The target is an archaeal PadR transcription regulator, annotated as an N-terminal domain-containing protein.

Target sequence: MRGLLSFLILFLLSKRELNGDELACELERRRGVKPNPGTIYPALKELLRRGHVVFTAKGKQKVYRLTPSGLKSLKTAVALFKKTFSDVFACE

Starting nanobody, numbered sequentially along the chain: QVQLQESGGGLVQAGGSLRLSCAASGSTDNINYMGWYRQAPGKQREFVAISDPDGTAYAGSVKGRFTISRDNAKNTVYLQMNSLEPEDTAVYYCNVGVDDKQYWGQGTQVTVSA

Here is the predicted structure of the unmutated complex.
């Protein structure tokens, strides 16, 4: 589920800057399973390509942050998620 | 390939202003964002400001004093720095994103004297 992973990465970065290890840990806390490197890095690369995130070096780690376009994409995705799944949450 | 040329740095007294410029040339058809980082002596490079088609963002320490702007026809980004303080002393680096690659300028020195 590349789309949900990208959504969660954008959400996490809307809270603060995170490196790859911190992202993996936060994703594990929310999903119950730590994403493997073959999943998280392609998602980050696509977000970089789209201009939704940027990074800078801090020692040997890449520290990611959200761009204005990334924030807009997150807000659009949140709105679509609420609309698409509103009845799912109501059936509980 | 993208080449970045920065200008506008210098020495200024506290309370003064400077305007930095950074022109991008080369393979510039798909610029995702343009921005500024800075690095003070003995510190890590830190975010200052970024501009993309959907807006701008600033580091908290410069919000209200610095303004980023762009001239897309010239692929040039500007940083207007007002109310400068000695703590703003750093080498300022232009940063441009094209696809999944980031490009950095050579840096321009800004020195703010008390």
């Amino acid at each position: 589920m590349r789309g949900l992973l990208s959504f969660l990465i954008l959400f996490l970065l809307s809270k603060r800057e995170l490196n790859g290890d911190e992202l993996a840990c936060e994703l594990e806390r929310r999903r119950g399973v730590k994403p493997n490197p073959g999943t998280i890095y392609p998602a980050l690369k696509e977000l970089l390509r789209r201009g939704h995130v940027v990074f800078t070096a801090k020692g040997k780690q890449k520290v990611y942050r959200l761009t204005p376009s990334g924030l807009k994409s997150l807000k659009t995705a949140v709105a679509l998620f609420k609309k698409t799944f509103s009845d799912v949450f109501a059936c509980e | 390939q993208v080449q970045l040329q920065e200008s506008g740095g210098g020495l200024v007294q506290a309370g003064g202003s400077l305007r930095l410029s950074c022109a991008a040339s080369g393979s510039t058809d798909n610029i995702n964002y343009m921005g500024w980082y800075r690095q003070a002596p003995g510190k890590q490079r830190e975010f200052v400001a970024i501009s993309d088609p959907d807006g701008t963002a600033y580091a908290g320490s410069v919000k209200g004093r610095f303004t980023i702007s762009r001239d897309n026809a010239k692929n040039t980004v500007y940083l207007q720095m007002n109310s400068l303080e000695p703590e703003d002393t750093a080498v300022y680096y232009c940063n441009v994103g094209v696809d999944d690659k980031q490009y950095w300028g050579q840096g321009t020195q800004v020195t703010v004297s008390a």

Every structure and binding outcome here is a computed prediction, with no experiment behind it.

## Trial 1: T56→I

Predicted binding with T56→I holds about level. This CDR2 position only grazes the target's P68, as threonine or isoleucine, so the more hydrophobic side chain probably has little to work with. The starting design remains our template, the best design so far, on which each trial builds.

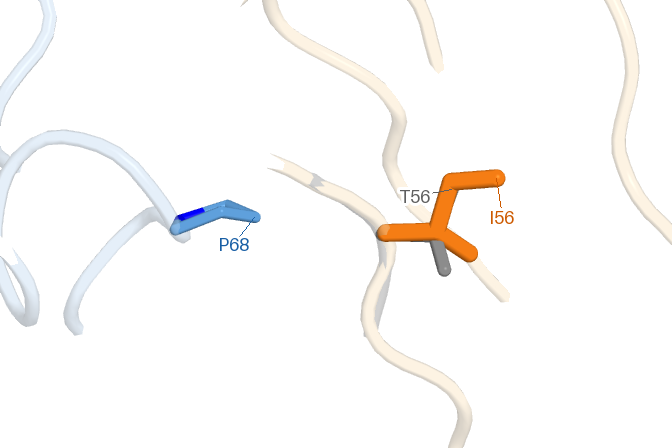
T56→I beside target P68, with the old side chain in gray, the new one in orange and target residues in blue. In every panel, a dashed line is a polar contact in that particular model; the text follows the consensus of the predictions, so the two can differ.

## Trial 2: D52→Y + D54→I + D99→S

The predicted effect of D52→Y + D54→I + D99→S on binding is strongly negative. In the template's CDR2, D52 rests against target P68 and S69, hydrogen-bonding to S69, including its backbone. Binder D54 also bonds to S69 and forms a salt bridge with target K72, while D99 in CDR3 is peripheral. The variant cannot be placed reliably, perhaps because that polar network is gone.

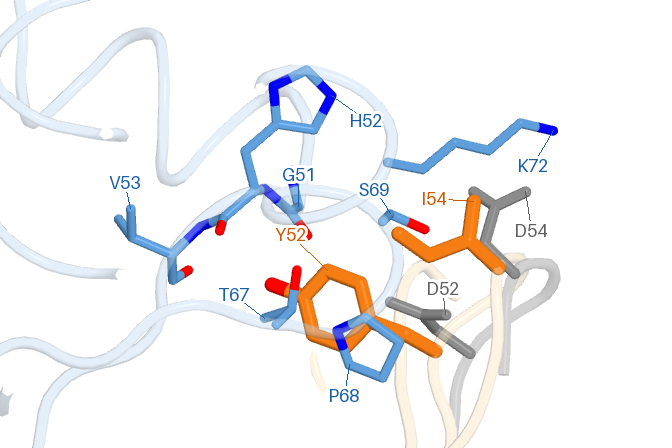
D52→Y and D54→I, overlaid on the template's pose near target P68, S69 and K72.

## Trial 3: Y33→F + D52→E + D99→E

The modelled interface after Y33→F + D52→E + D99→E is plausibly far less stable. These look like gentle changes: Y33, which lies against target V54 from CDR1, loses a hydroxyl, and two aspartates lengthen but keep their charge. Yet no dependable pose emerges. The bonds to target S69 may need aspartate's exact reach, though we cannot separate the three mutations.

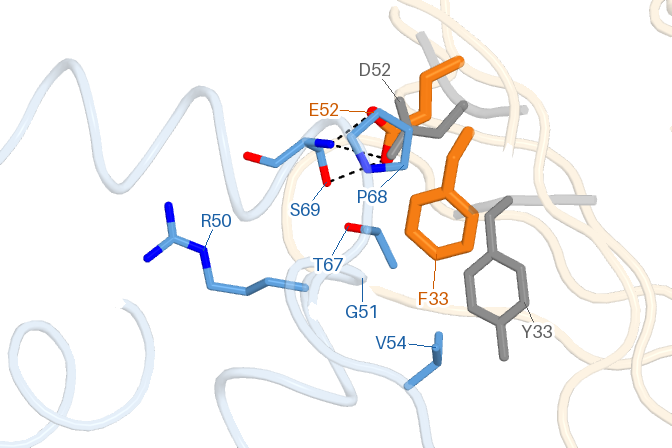
D52→E and Y33→F near target V54, T67, P68 and S69.

## Trial 4: D52→S + P53→H + G55→N

Predicted binding with D52→S + P53→H + G55→N worsens sharply, and the binder's placement becomes uncertain. Its P53 and G55 only brush target S69 and P68, but proline and glycine often shape turns. Replacing them could distort CDR2, just as serine takes away the carboxylate that engages S69.

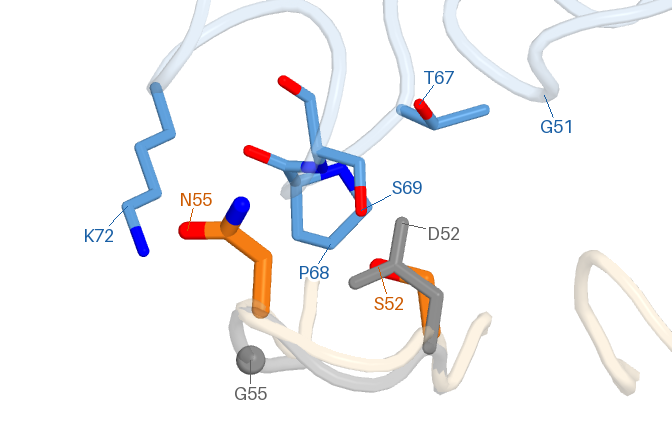
D52→S and G55→N, overlaid on the template's pose near target T67, P68 and S69.

## Trial 5: D54→N + T56→N + D100→E

The computed effect of D54→N + T56→N + D100→E on binding is roughly neutral. Binder N54 keeps the hydrogen bond to target S69 and trades the K72 salt bridge for a hydrogen bond, suggesting that this charge is dispensable. N56 still skims target P68. In CDR3, E100 touches target K45 and R49 but gives up aspartate's L48 contact and K45 salt bridge, while binder I50 picks up target V54. We keep the template.

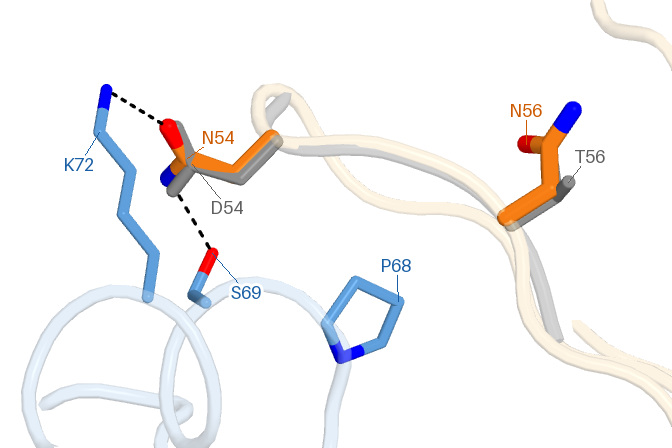
D54→N and T56→N beside target P68, S69 and K72.

## Trial 6: D52→Y + D54→E + Q102→L

The predicted interface after D52→Y + D54→E + Q102→L is plausibly much less stable, with no trustworthy pose. Position 54 stays acidic, but a bulky ring replaces D52 at target S69. In CDR3, leucine also lacks the amide that lets Q102 hydrogen-bond to the backbone of target F55. Either loss could contribute.

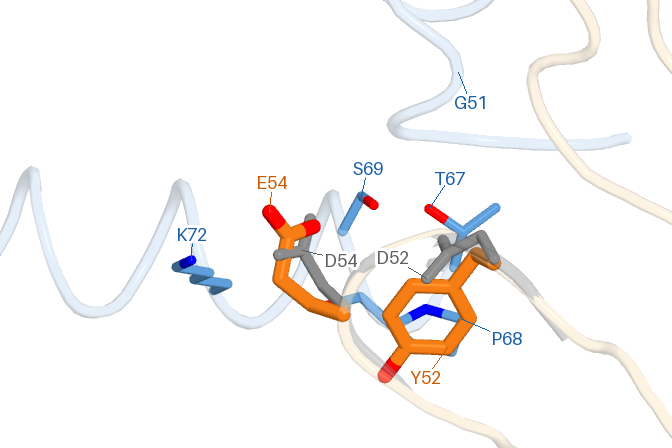
D52→Y and D54→E, overlaid on the template's pose near target P68, S69 and K72.

## Trial 7: D52→G + D54→S + D100→M

Modelled binding with D52→G + D54→S + D100→M worsens greatly. Three carboxylates disappear, along with their means of bonding to target S69, K72 and K45, and the binder finds no convincing placement. Notice that every variant lacking D52 has fared this way. That implicates D52, although it never changes alone.

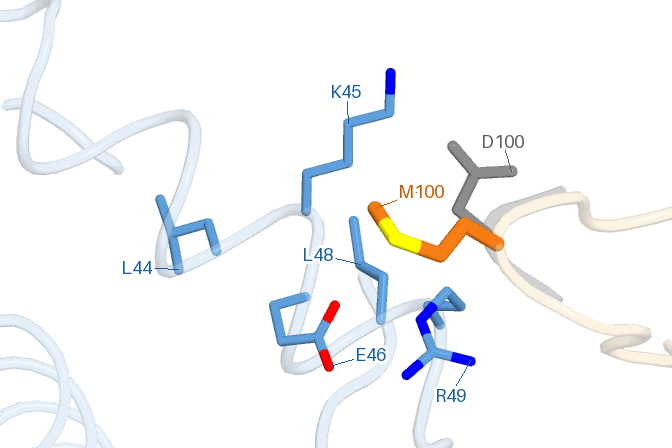
D100→M, overlaid on the template's pose near target K45, L48 and R49.

## Trial 8: D54→G + Y58→S + G97→L

The predicted effect of D54→G + Y58→S + G97→L on binding is positive. Binder G54 gives up the salt bridge to target K72 but bonds to S69 through its own backbone. S58 in CDR2 now brushes target R65, and L97 in CDR3 skims the target from L48 to G51; neither predecessor had a steady contact.

Elsewhere, binder Y33 gains target G51, N32 loses its hold on target R49 and G51, and D100 leaves K45 and pairs with R49. The binder may be settling differently, but no single mutation can take the credit. All three enter the template.

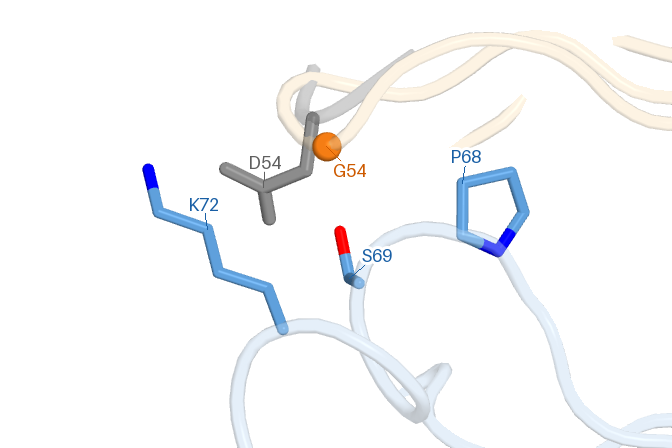
D54→G beside target P68, S69 and K72.

## Trial 9: D100→E

The modelled interface after D100→E is plausibly more stable. Both acids lie against target R49 and form a salt bridge with it, so the contacts alone do not explain the gain. Glutamate's extra methylene may allow a more comfortable geometry. This mutation, part of a neutral combination on the earlier template, is now carried forward.

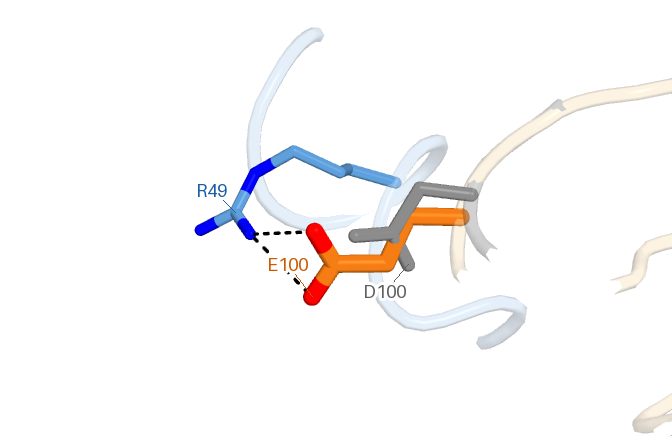
D100→E beside target R49.

## Trial 10: E100→L

Predicted binding with E100→L worsens steeply. Leucine still leans against target R49 but cannot form the salt bridge. Since this is a single mutation, we have good reason to infer that the negative charge matters here.

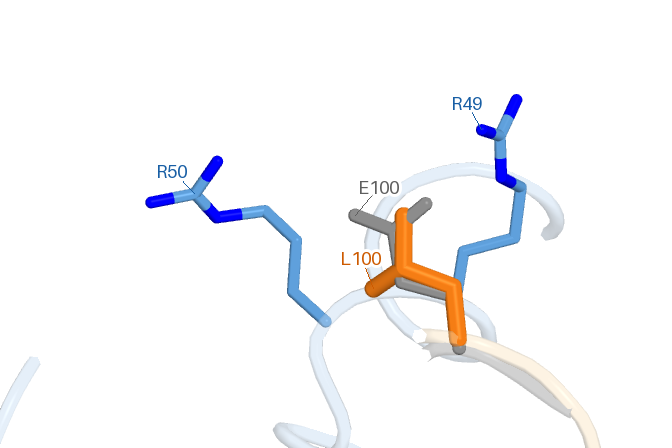
E100→L beside target R49 and R50.

## Trial 11: N32→K + P53→K + S58→Y

The computed effect of N32→K + P53→K + S58→Y on binding is strongly negative. Binder K32, in CDR1, approaches target R49 and R50, and K53 approaches target S69 and K72, so both lysines may meet repulsion. The restored Y58 loses serine's light touch on target R65. Binder Y33 also lets go of target G51, and framework Q44 of target A57 and G59.

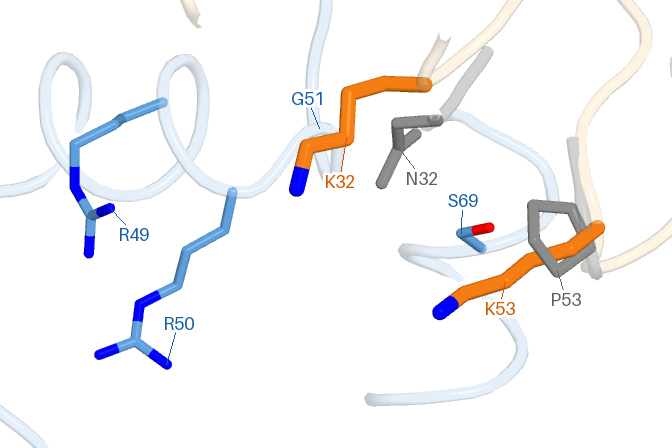
N32→K and P53→K near target R49, R50, G51 and S69.

## Trial 12: Y33→N

The predicted interface after Y33→N is plausibly less stable. Tyrosine covers target G51 and V54, whereas the smaller asparagine only grazes them and T67. Binder I50, L97 and E100 gain contacts, but framework Y37 loses target T56, and Q44 loses target A57 and G59. The ring seems to help seat the whole binder.

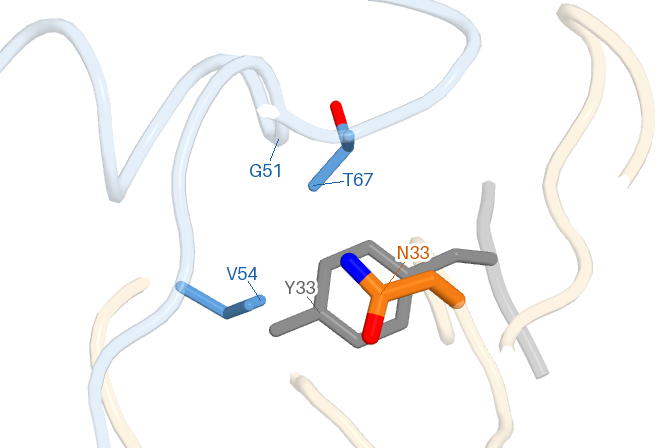
Y33→N beside target G51, V54 and T67.

## Trial 13: N32→K

Computed binding with N32→K worsens markedly. Asparagine sits lightly by target R50 and G51; lysine reaches toward R49 and R50, and binder Q44 slips off target A57. So this mutation is damaging even by itself, probably because it brings positive charge to two arginines.

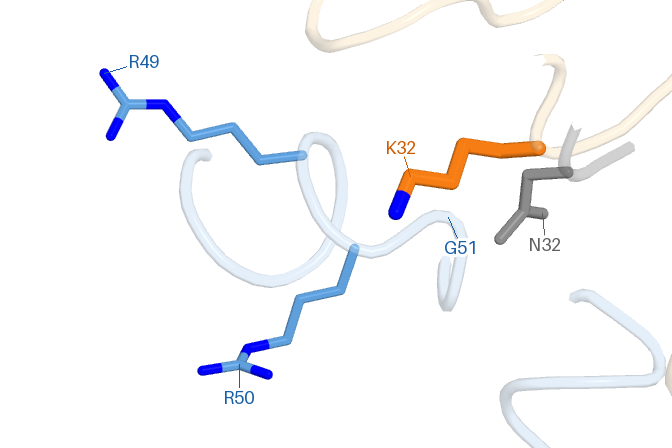
N32→K beside target R49, R50 and G51.

## Trial 14: N32→K + A57→D + K101→V

The predicted effect of N32→K + A57→D + K101→V on binding is negative. Binder K32 again faces the two arginines. In CDR2, D57 keeps alanine's contact with target P68 and adds a salt bridge to target R65, while position 101 in CDR3 has no lasting contact either way. The loss is milder than with N32→K alone, so the new bridge, the removal of K101's charge, or both may partly compensate.

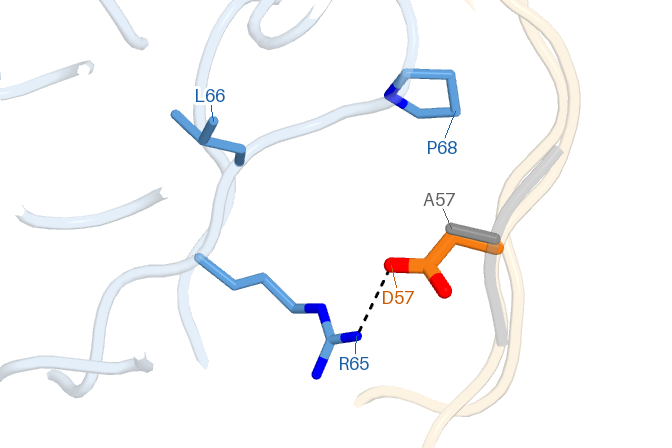
A57→D beside target R65, L66 and P68.

## Trial 15: I50→P

The modelled interface after I50→P is plausibly far less stable. Isoleucine, at the start of CDR2, fits against target T67 and P68; with proline, no reliable complex is predicted. Proline has less reach and no backbone NH, so it may both remove that fit and disturb the strand leading to binder D52.

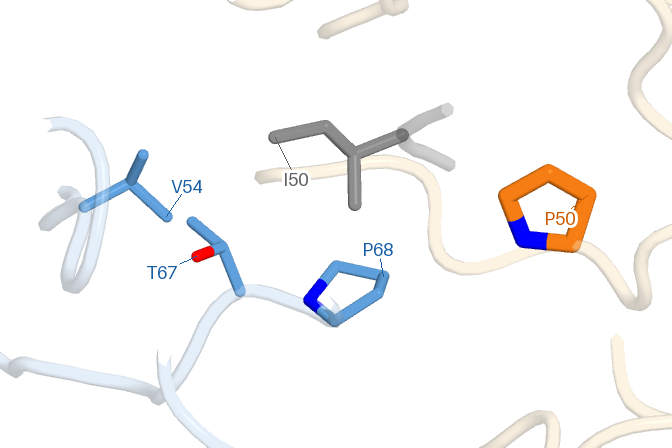
I50→P, overlaid on the template's pose near target V54, T67 and P68.

## Trial 16: N32→R

Predicted binding with N32→R worsens severely. Like lysine, arginine trades asparagine's light contact with target G51 for one with R49, and stays near R50. Two basic residues now give the same result, which supports repulsion, though their length could also play a part.

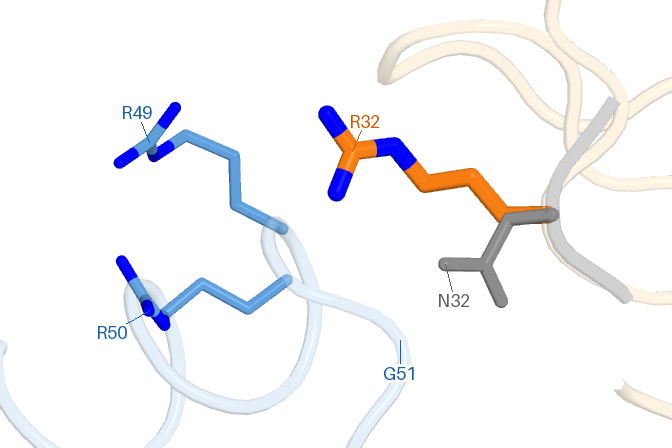
N32→R beside target R49, R50 and G51.

## Trial 17: I50→V

The computed effect of I50→V on binding is strongly negative. Valine, just one carbon smaller, keeps target P68 but loses T67. Binder Y33 shifts from target G51 to T67, and binder Q44 and A57 each lose a contact. New contacts from binder Q102 and W104 do not make up for this, suggesting that isoleucine's full length helps set the pose.

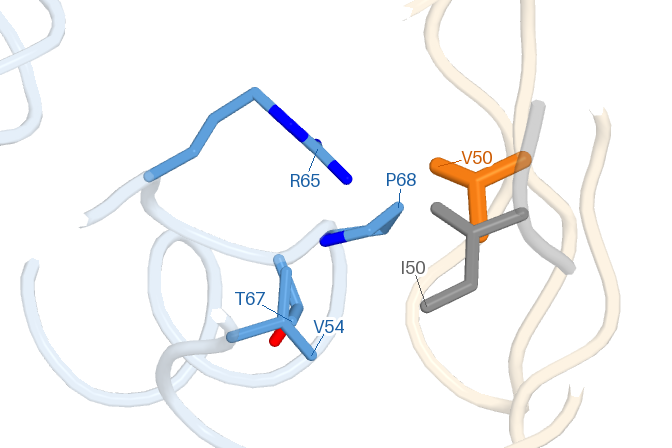
I50→V beside target V54, R65, T67 and P68.

## What the target asks of a binder

The best design comes from trial 9 and carries D54→G + Y58→S + G97→L + D100→E. Its predicted binding is far better than the starting design's, with moderate confidence in the interface.

Final sequence: QVQLQESGGGLVQAGGSLRLSCAASGSTDNINYMGWYRQAPGKQREFVAISDPGGTASAGSVKGRFTISRDNAKNTVYLQMNSLEPEDTAVYYCNVLVDEKQYWGQGTQVTVSA

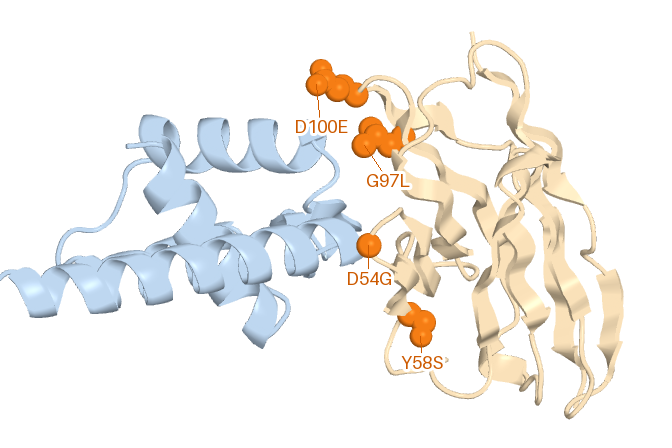
The final complex, with the target in pale blue, the binder in pale orange and side chains that differ from the start as orange spheres.

The predictions favor a CDR2 fitted closely to target T67, P68 and S69: isoleucine at binder position 50 for hydrophobic contact, and aspartate at 52 for hydrogen bonds to T67 and S69. Position 54 needs no charge, and glycine serves there, in company with S58 and L97.

They also favor tyrosine at binder position 33, over target G51 and V54, and an acid at 100, preferably glutamate, paired with target R49. Framework Y37, Q44 and F47 extend the interface across target T56 to G59 and R65, though none is varied here.

What the predictions discourage is a basic residue at binder position 32, a small polar residue at 33, valine or proline at 50, and loss of the charge at 100. Replacing D52 also looks risky, although that evidence comes only from combined mutations.